Biochemist: The target is a DUF2442 domain-containing protein from Cyanobacteriota: MSSMVVKQILSWQIPPDVPNLPANLMSGAIVRLTIEFDGHGYCLLVKETNGDYTFSEWHASLKTAEKRATQLFSPKGRDWETVGLQ

The starting nanobody, numbered sequentially, is: QVQLVESGGGLVQAGGSLRLSCAASGFTSDNNVMHWYRQAPGKEREWVAAINAGDGSLHYADSVKGRFTISRDNAKNTVYLQMNSLKPEDTAVYYCNVVIFYSDDDYDEYWGQGTQVTVSA

The two are predicted to dock like this:
Amino acid sequence: MSSMVVKQILSWQIPPDVPNLPANLMSGAIVRLTIEFDGHGYCLLVKETNGDYTFSEWHASLKTAEKRATQLFSPKGRDWETVGLQ
Amino acid sequence: QVQLVESGGGLVQAGGSLRLSCAASGFTSDNNVMHWYRQAPGKEREWVAAINAGDGSLHYADSVKGRFTISRDNAKNTVYLQMNSLKPEDTAVYYCNVVIFYSDDDYDEYWGQGTQVTVSA
């Protein structure tokens, strides 16, 4: 079964003072965040737009994937676009 | 008292294999996901593999697909990571992690203390 994107932030600028920001990512950098459903759970994928930073992590629920993204990169719930549902 | 104890780490030459174990205790619910993470010196902790106790599904980071296998012995409440074709880039402290769900919004996360894997060229 192919994965499908269910949530995304196509262009997220890392704000200043993120408490647990990964060491190879700087404030002001721009990342793409996606959460993909794979038929069993959700993969949080993050890729720096003009850099080499990448991240992936599998989660059993959408809520845990969103919470991890907030912990690392600081987006809020309202920043996400829901994909494929109206 | 959830406890996770990793073992099986060591020194191995590139191309070799190791099997890590994570002995888990202090919970009985099958509504959990057990993970392996790793952290190399000077790098962020990264997710490696997961097994969902509920449906038995297995999940891998792209960097380890085809080389690493996660498995579980339910009778011993133990999760394994079989690591084959090891590369120097696999050198890290490997951590066991469990997420125990009470609902989508209500879960606990626990970490082991880690086991060192060193792959020499």

Structural biologist: Every structure and binding outcome here is a computed prediction, with no assay behind it.

Biochemist: Is N to Y at position 32 expected to increase the binder's affinity?

Structural biologist: Yes, an increase is expected, and this becomes the incumbent. Neither side chain at this CDR1 position steadily touches the target, so contacts don't explain the gain.

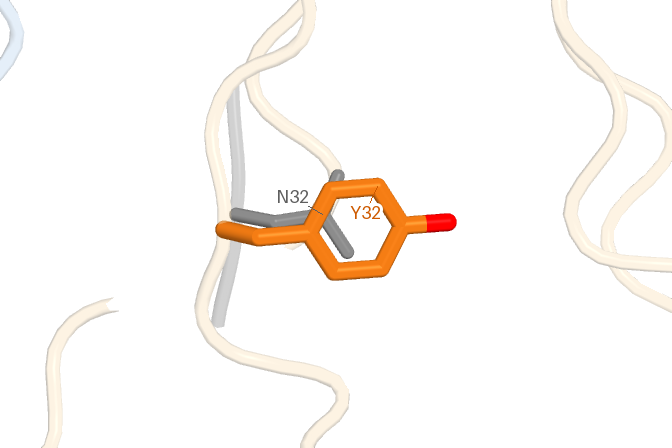
N to Y at position 32, with no target residue near enough to draw; close-ups show old side chains gray, new ones orange and target residues blue. Only one of the repeated predictions is pictured each time, with dashes for its possible hydrogen bonds; some don't hold up in repeat predictions, and the text doesn't count them.

Biochemist: How does A to S at position 53, with V to Q at 99, compare with the incumbent?

Structural biologist: Likely comparable, so the incumbent stays. Position 53 remains off the target. In CDR3, V99 grazes target T64, while the longer glutamine also brushes target H59 and R68. Binder D104 gains a backbone hydrogen bond to target S61, but F101 stops packing on target T64, perhaps an even trade.

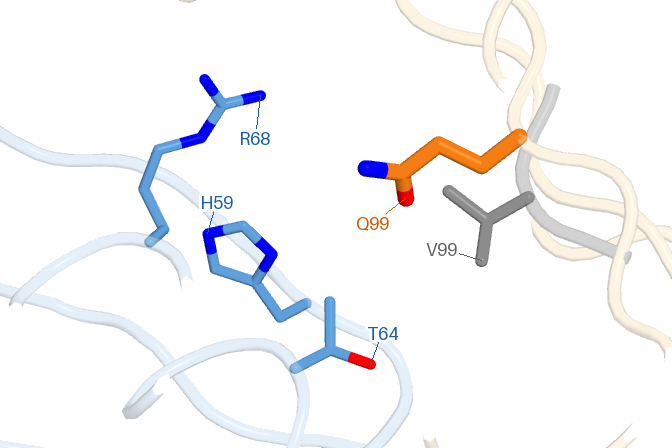
V to Q at position 99, with target H59, T64 and R68.

Biochemist: What happens to affinity with D to Q at position 55, H to N at 59, F to K at 101 and D to Y at 105?

Structural biologist: Predicted affinity falls sharply, and the binder can't be placed reliably. In the incumbent, D55 skims target H40, while H59 packs against target H40 and W58, hydrogen-bonding to the latter. F101 covers target A60, S61 and T64, and D105 salt-bridges target K63. Losing two rings and that charge pair could all matter.

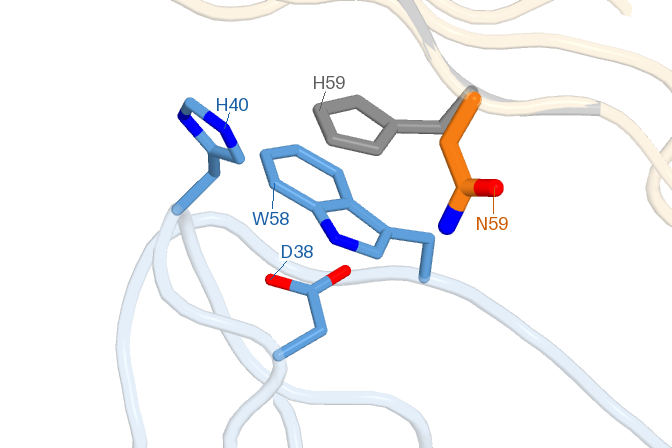
H to N at position 59, overlaid on the earlier pose, with target D38, H40 and W58.

Biochemist: I need at least the incumbent's affinity. Does V to L at position 33, N to H at 52, D to Q at 105 and Y to E at 107 clear that bar?

Structural biologist: No, it's predicted to fall far short, with no dependable pose. Binder V33 rests on target W58, and N52 lies just beside it, so larger residues may crowd it. Glutamine removes the charge facing target K63, and glutamate removes the ring lying on target T64 and K67. I can't apportion blame.

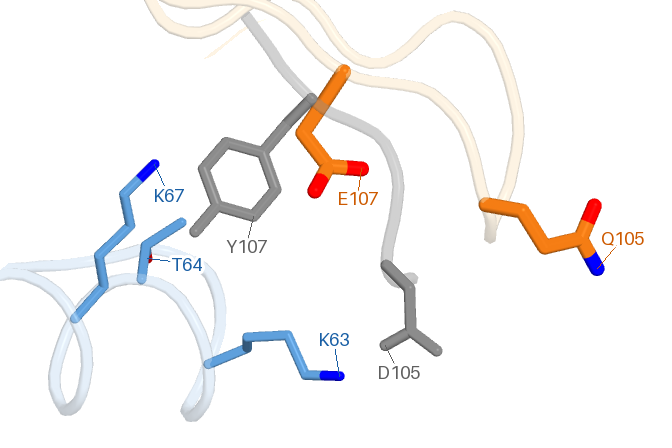
Y to E at position 107 and D to Q at 105, overlaid on the earlier pose, with target K63, T64 and K67.

Biochemist: Is binding better after V to W at position 33 alone?

Structural biologist: No, it's predicted to be much worse, and the placement is uncertain. Valine's compact, nonpolar side chain sits against target W58, and a bulky indole probably doesn't fit there.

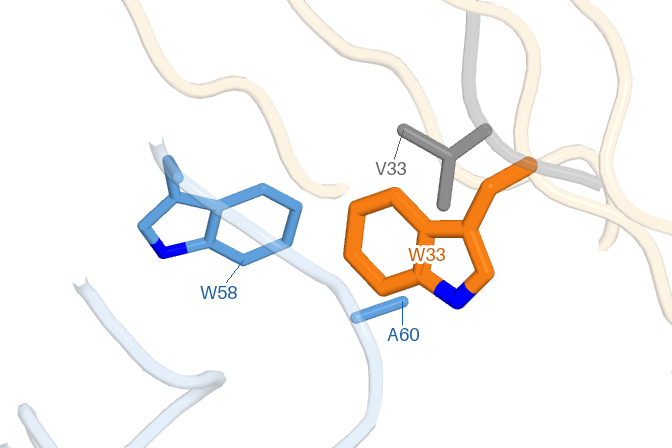
V to W at position 33, with target W58 and A60.

Biochemist: Is V to F at position 33 expected to increase affinity?

Structural biologist: No, a decrease is expected, though milder than with tryptophan, again without a trustworthy pose. Phenylalanine is still hydrophobic, so I infer that space beside target W58 is the limit.

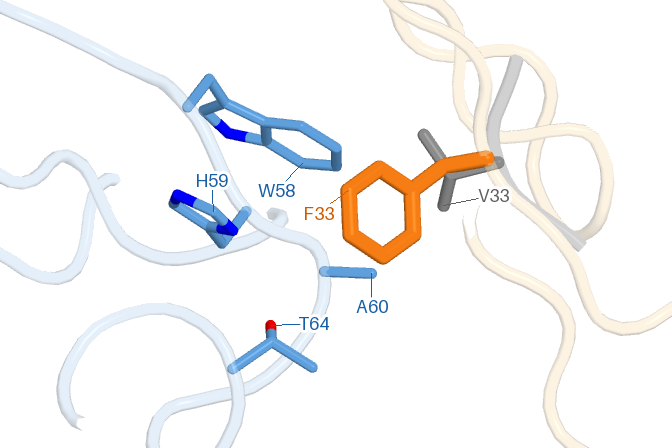
V to F at position 33, with target W58, H59, A60 and T64.

Biochemist: Give me the expected outcome of H to I at position 35 with H to W at 59.

Structural biologist: Likely severely impaired, with no convincing placement. Binder H35 only grazes target W58, whereas H59 both packs and hydrogen-bonds there. Tryptophan is aromatic too, but its size and displaced ring nitrogen may spoil that fit. The isoleucine could also contribute.

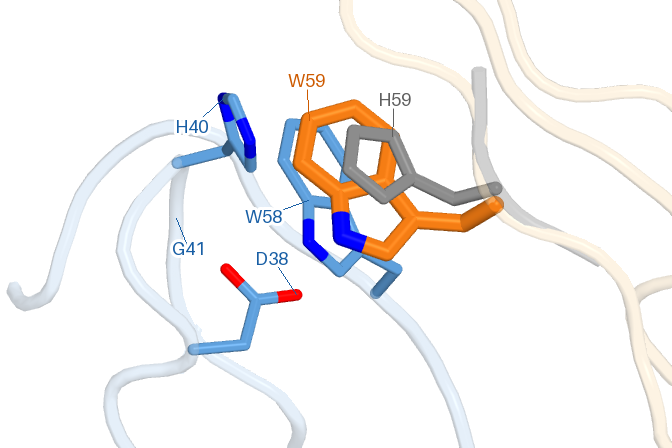
H to W at position 59, overlaid on the earlier pose, with target D38, H40, G41 and W58.

Biochemist: What does affinity do with A to I at position 50, N to D at 52, D to H at 55 and S to L at 57?

Structural biologist: It drops steeply in the prediction, and no clear pose emerges. In CDR2, little A50 and S57 pack against target W58 and H40 respectively, so bulkier residues may hold the loop away. The other replacements move a negative charge along the same patch, confounding that reading.

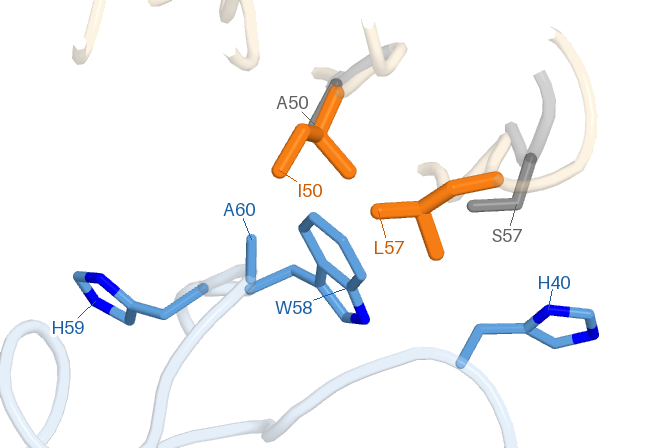
S to L at position 57 and A to I at 50, overlaid on the earlier pose, with target H40, W58, H59 and A60.

Biochemist: Does H to V at position 59, with D to N at 105, at least match the incumbent?

Structural biologist: No, it's expected to fall well below, and its pose is unresolved. Valine's side chain can't hydrogen-bond to target W58, and asparagine keeps aspartate's shape without the charge that pairs with target K63. Either loss might be responsible.

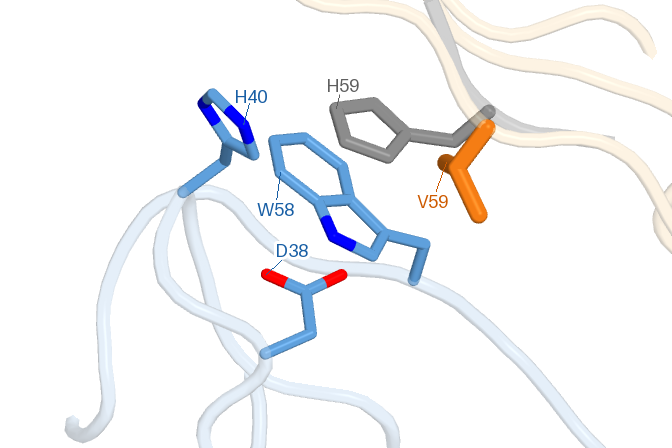
H to V at position 59, overlaid on the earlier pose, with target D38, H40 and W58.

Biochemist: Is binding better after N to M at position 52, or not?

Structural biologist: It's predicted to be worse, with no secure placement. N52 only brushes target W58 and A60, yet a longer, nonpolar residue seems unwelcome. Perhaps the small amide helps shape CDR2.

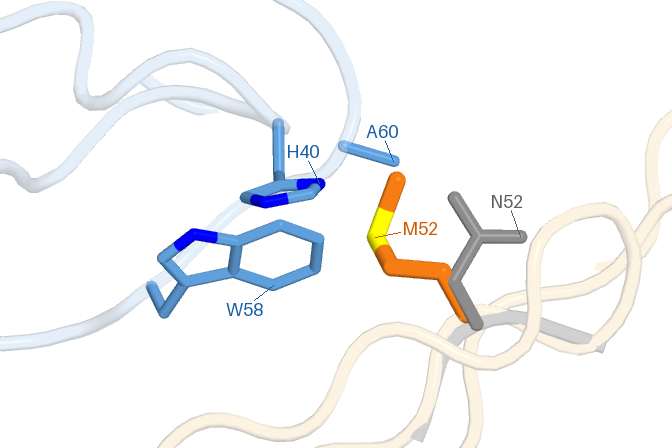
N to M at position 52, overlaid on the earlier pose, with target H40, W58 and A60.

Biochemist: Should A to S at position 53, with G to K at 54, increase affinity?

Structural biologist: Yes, an increase is expected, and both join the incumbent. Neither position steadily contacts the target, before or after. However, binder N52 now packs on target W58, and D55 hydrogen-bonds to target H40, suggesting a better-seated CDR2. Neither replacement appears alone, so the credit goes to the pair.

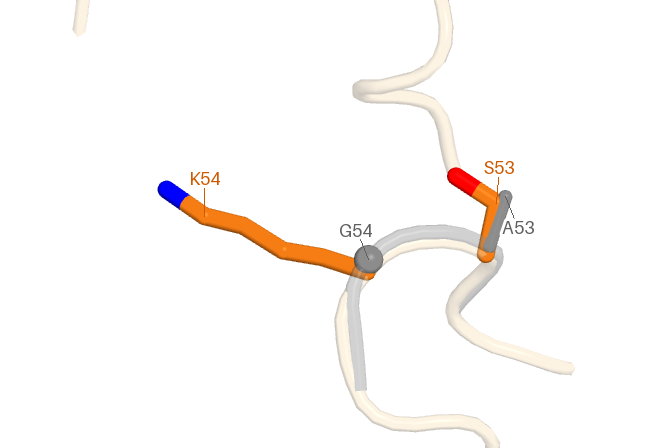
A to S at position 53 and G to K at 54, with no target residue near enough to draw.

Biochemist: Report the outcome of G to S at position 56, V to Q at 99, S to D at 103 and E to D at 109.

Structural biologist: Likely greatly improved, and all four enter the incumbent. None of the new residues holds a steady target contact, and shortening E109 gives up its salt bridge to target R68. Binder W47 gains packing on target S56 and D105 a hydrogen bond to target S61, while F101 loosens from target A60 and T64. The loops may settle differently, but these contacts hardly explain so large a gain.

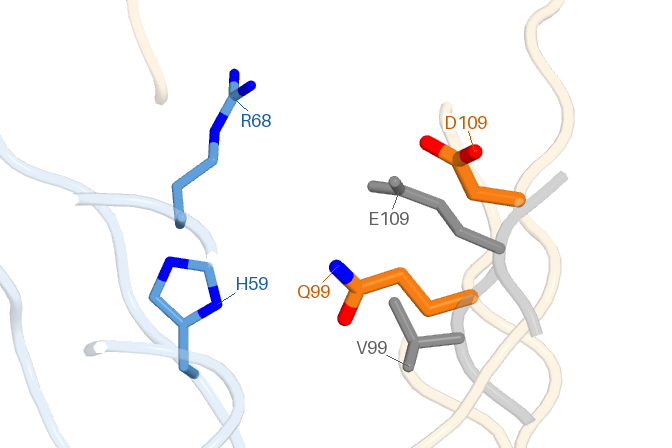
E to D at position 109 and V to Q at 99, with target H59 and R68.

Biochemist: What happens to affinity with Y to P at position 107?

Structural biologist: Modelled affinity falls heavily. Tyrosine lies against target T64, whereas proline meets target L62 in a shifted pose, and binder D105 loses its hydrogen bond to target S61. Removing the aromatic ring and constraining the backbone probably disturbs CDR3.

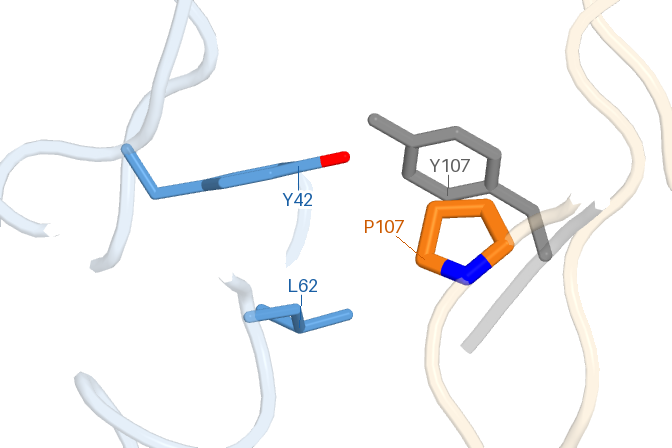
Y to P at position 107, with the old binder overlaid on the new pose, and target Y42 and L62.

Biochemist: Does S to R at position 57, with D to G at 104, reach the incumbent's level?

Structural biologist: No, the prediction puts it far below, without a reliable pose. Arginine may be too large where serine nestles against target H40. D104 only skims target S61, but glycine could also loosen CDR3.

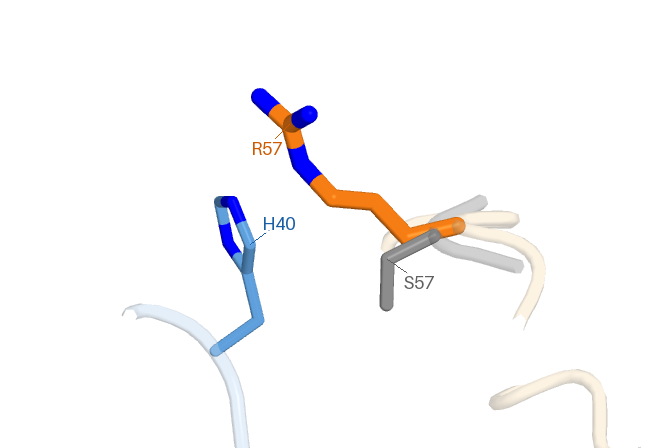
S to R at position 57, with target H40.

Biochemist: Is binding better after H to V at position 59 with D to Y at 105?

Structural biologist: No, much worse is expected, and the placement is doubtful. The incumbent's H59 hydrogen-bonds to target D38 and W58, while D105 hydrogen-bonds to target S61 and packs on K63. Valine and tyrosine probably can't reproduce these short polar links.

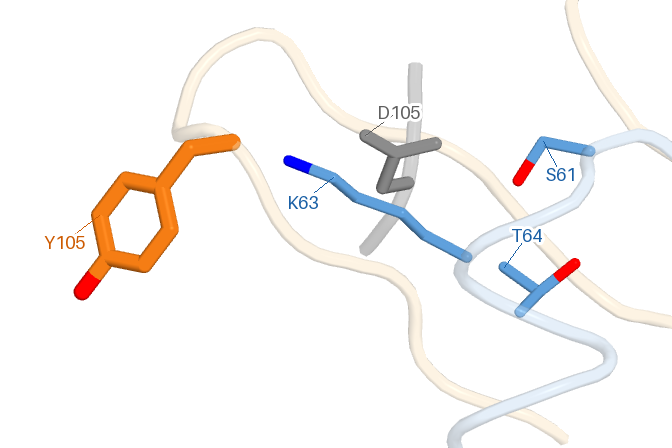
D to Y at position 105, overlaid on the earlier pose, with target S61, K63 and T64.

Biochemist: Is affinity expected to rise with A to L at position 50, D to Q at 55, F to T at 101 and D to A at 104?

Structural biologist: No, a large decrease is expected, with no settled pose. Leucine may crowd target W58, and glutamine may disrupt D55's hydrogen bond to target H40. Binder F101 and D104 touch the target only lightly, but their replacements can't be ruled out.

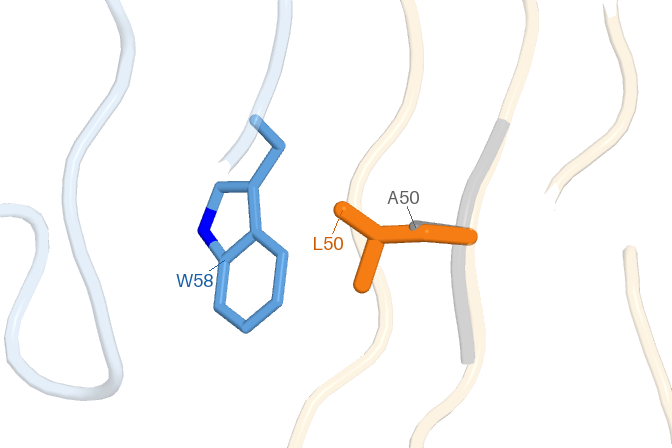
A to L at position 50, overlaid on the earlier pose, with target W58.

Biochemist: Which design is best overall?

Structural biologist: The incumbent, predicted with a confident interface to bind far better than the start. It carries Y32, S53, K54, S56, Q99, D103 and D109: QVQLVESGGGLVQAGGSLRLSCAASGFTSDNYVMHWYRQAPGKEREWVAAINSKDSSLHYADSVKGRFTISRDNAKNTVYLQMNSLKPEDTAVYYCNVQIFYDDDDYDDYWGQGTQVTVSA

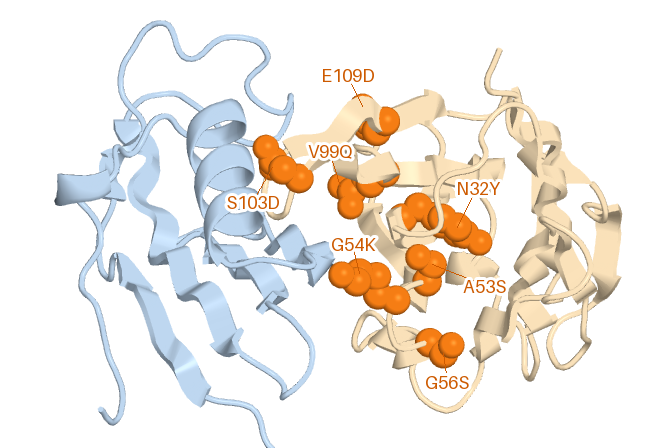
The final complex, with the target pale blue, the binder pale orange and side chains differing from the start as orange spheres.

Biochemist: What does this target want from a binder?

Structural biologist: The predictions favor a close fit around target W58, supplied by compact V33 and N52 alongside W47 and H59. Small polar D55 and S57 suit target H40, and binder H59 links both patches while hydrogen-bonding to target D38. In the framework, never varied here, Y37 hydrogen-bonds to target E57 and E44 to the backbone of target A23.

Along the target's helix, the predictions favor acidic and aromatic CDR3 residues: D105 against target K63 and nearby S61, D106 salt-bridging target K67, and Y107 on target T64.

They disfavor large rings at binder position 33, methionine at 52 and proline at 107. Enlarging 50 or 57, or replacing H59 or D105, also looks risky, though that evidence comes only from combined replacements. The predicted gains come from loop positions whose new side chains make no steady target contact, with the core left intact.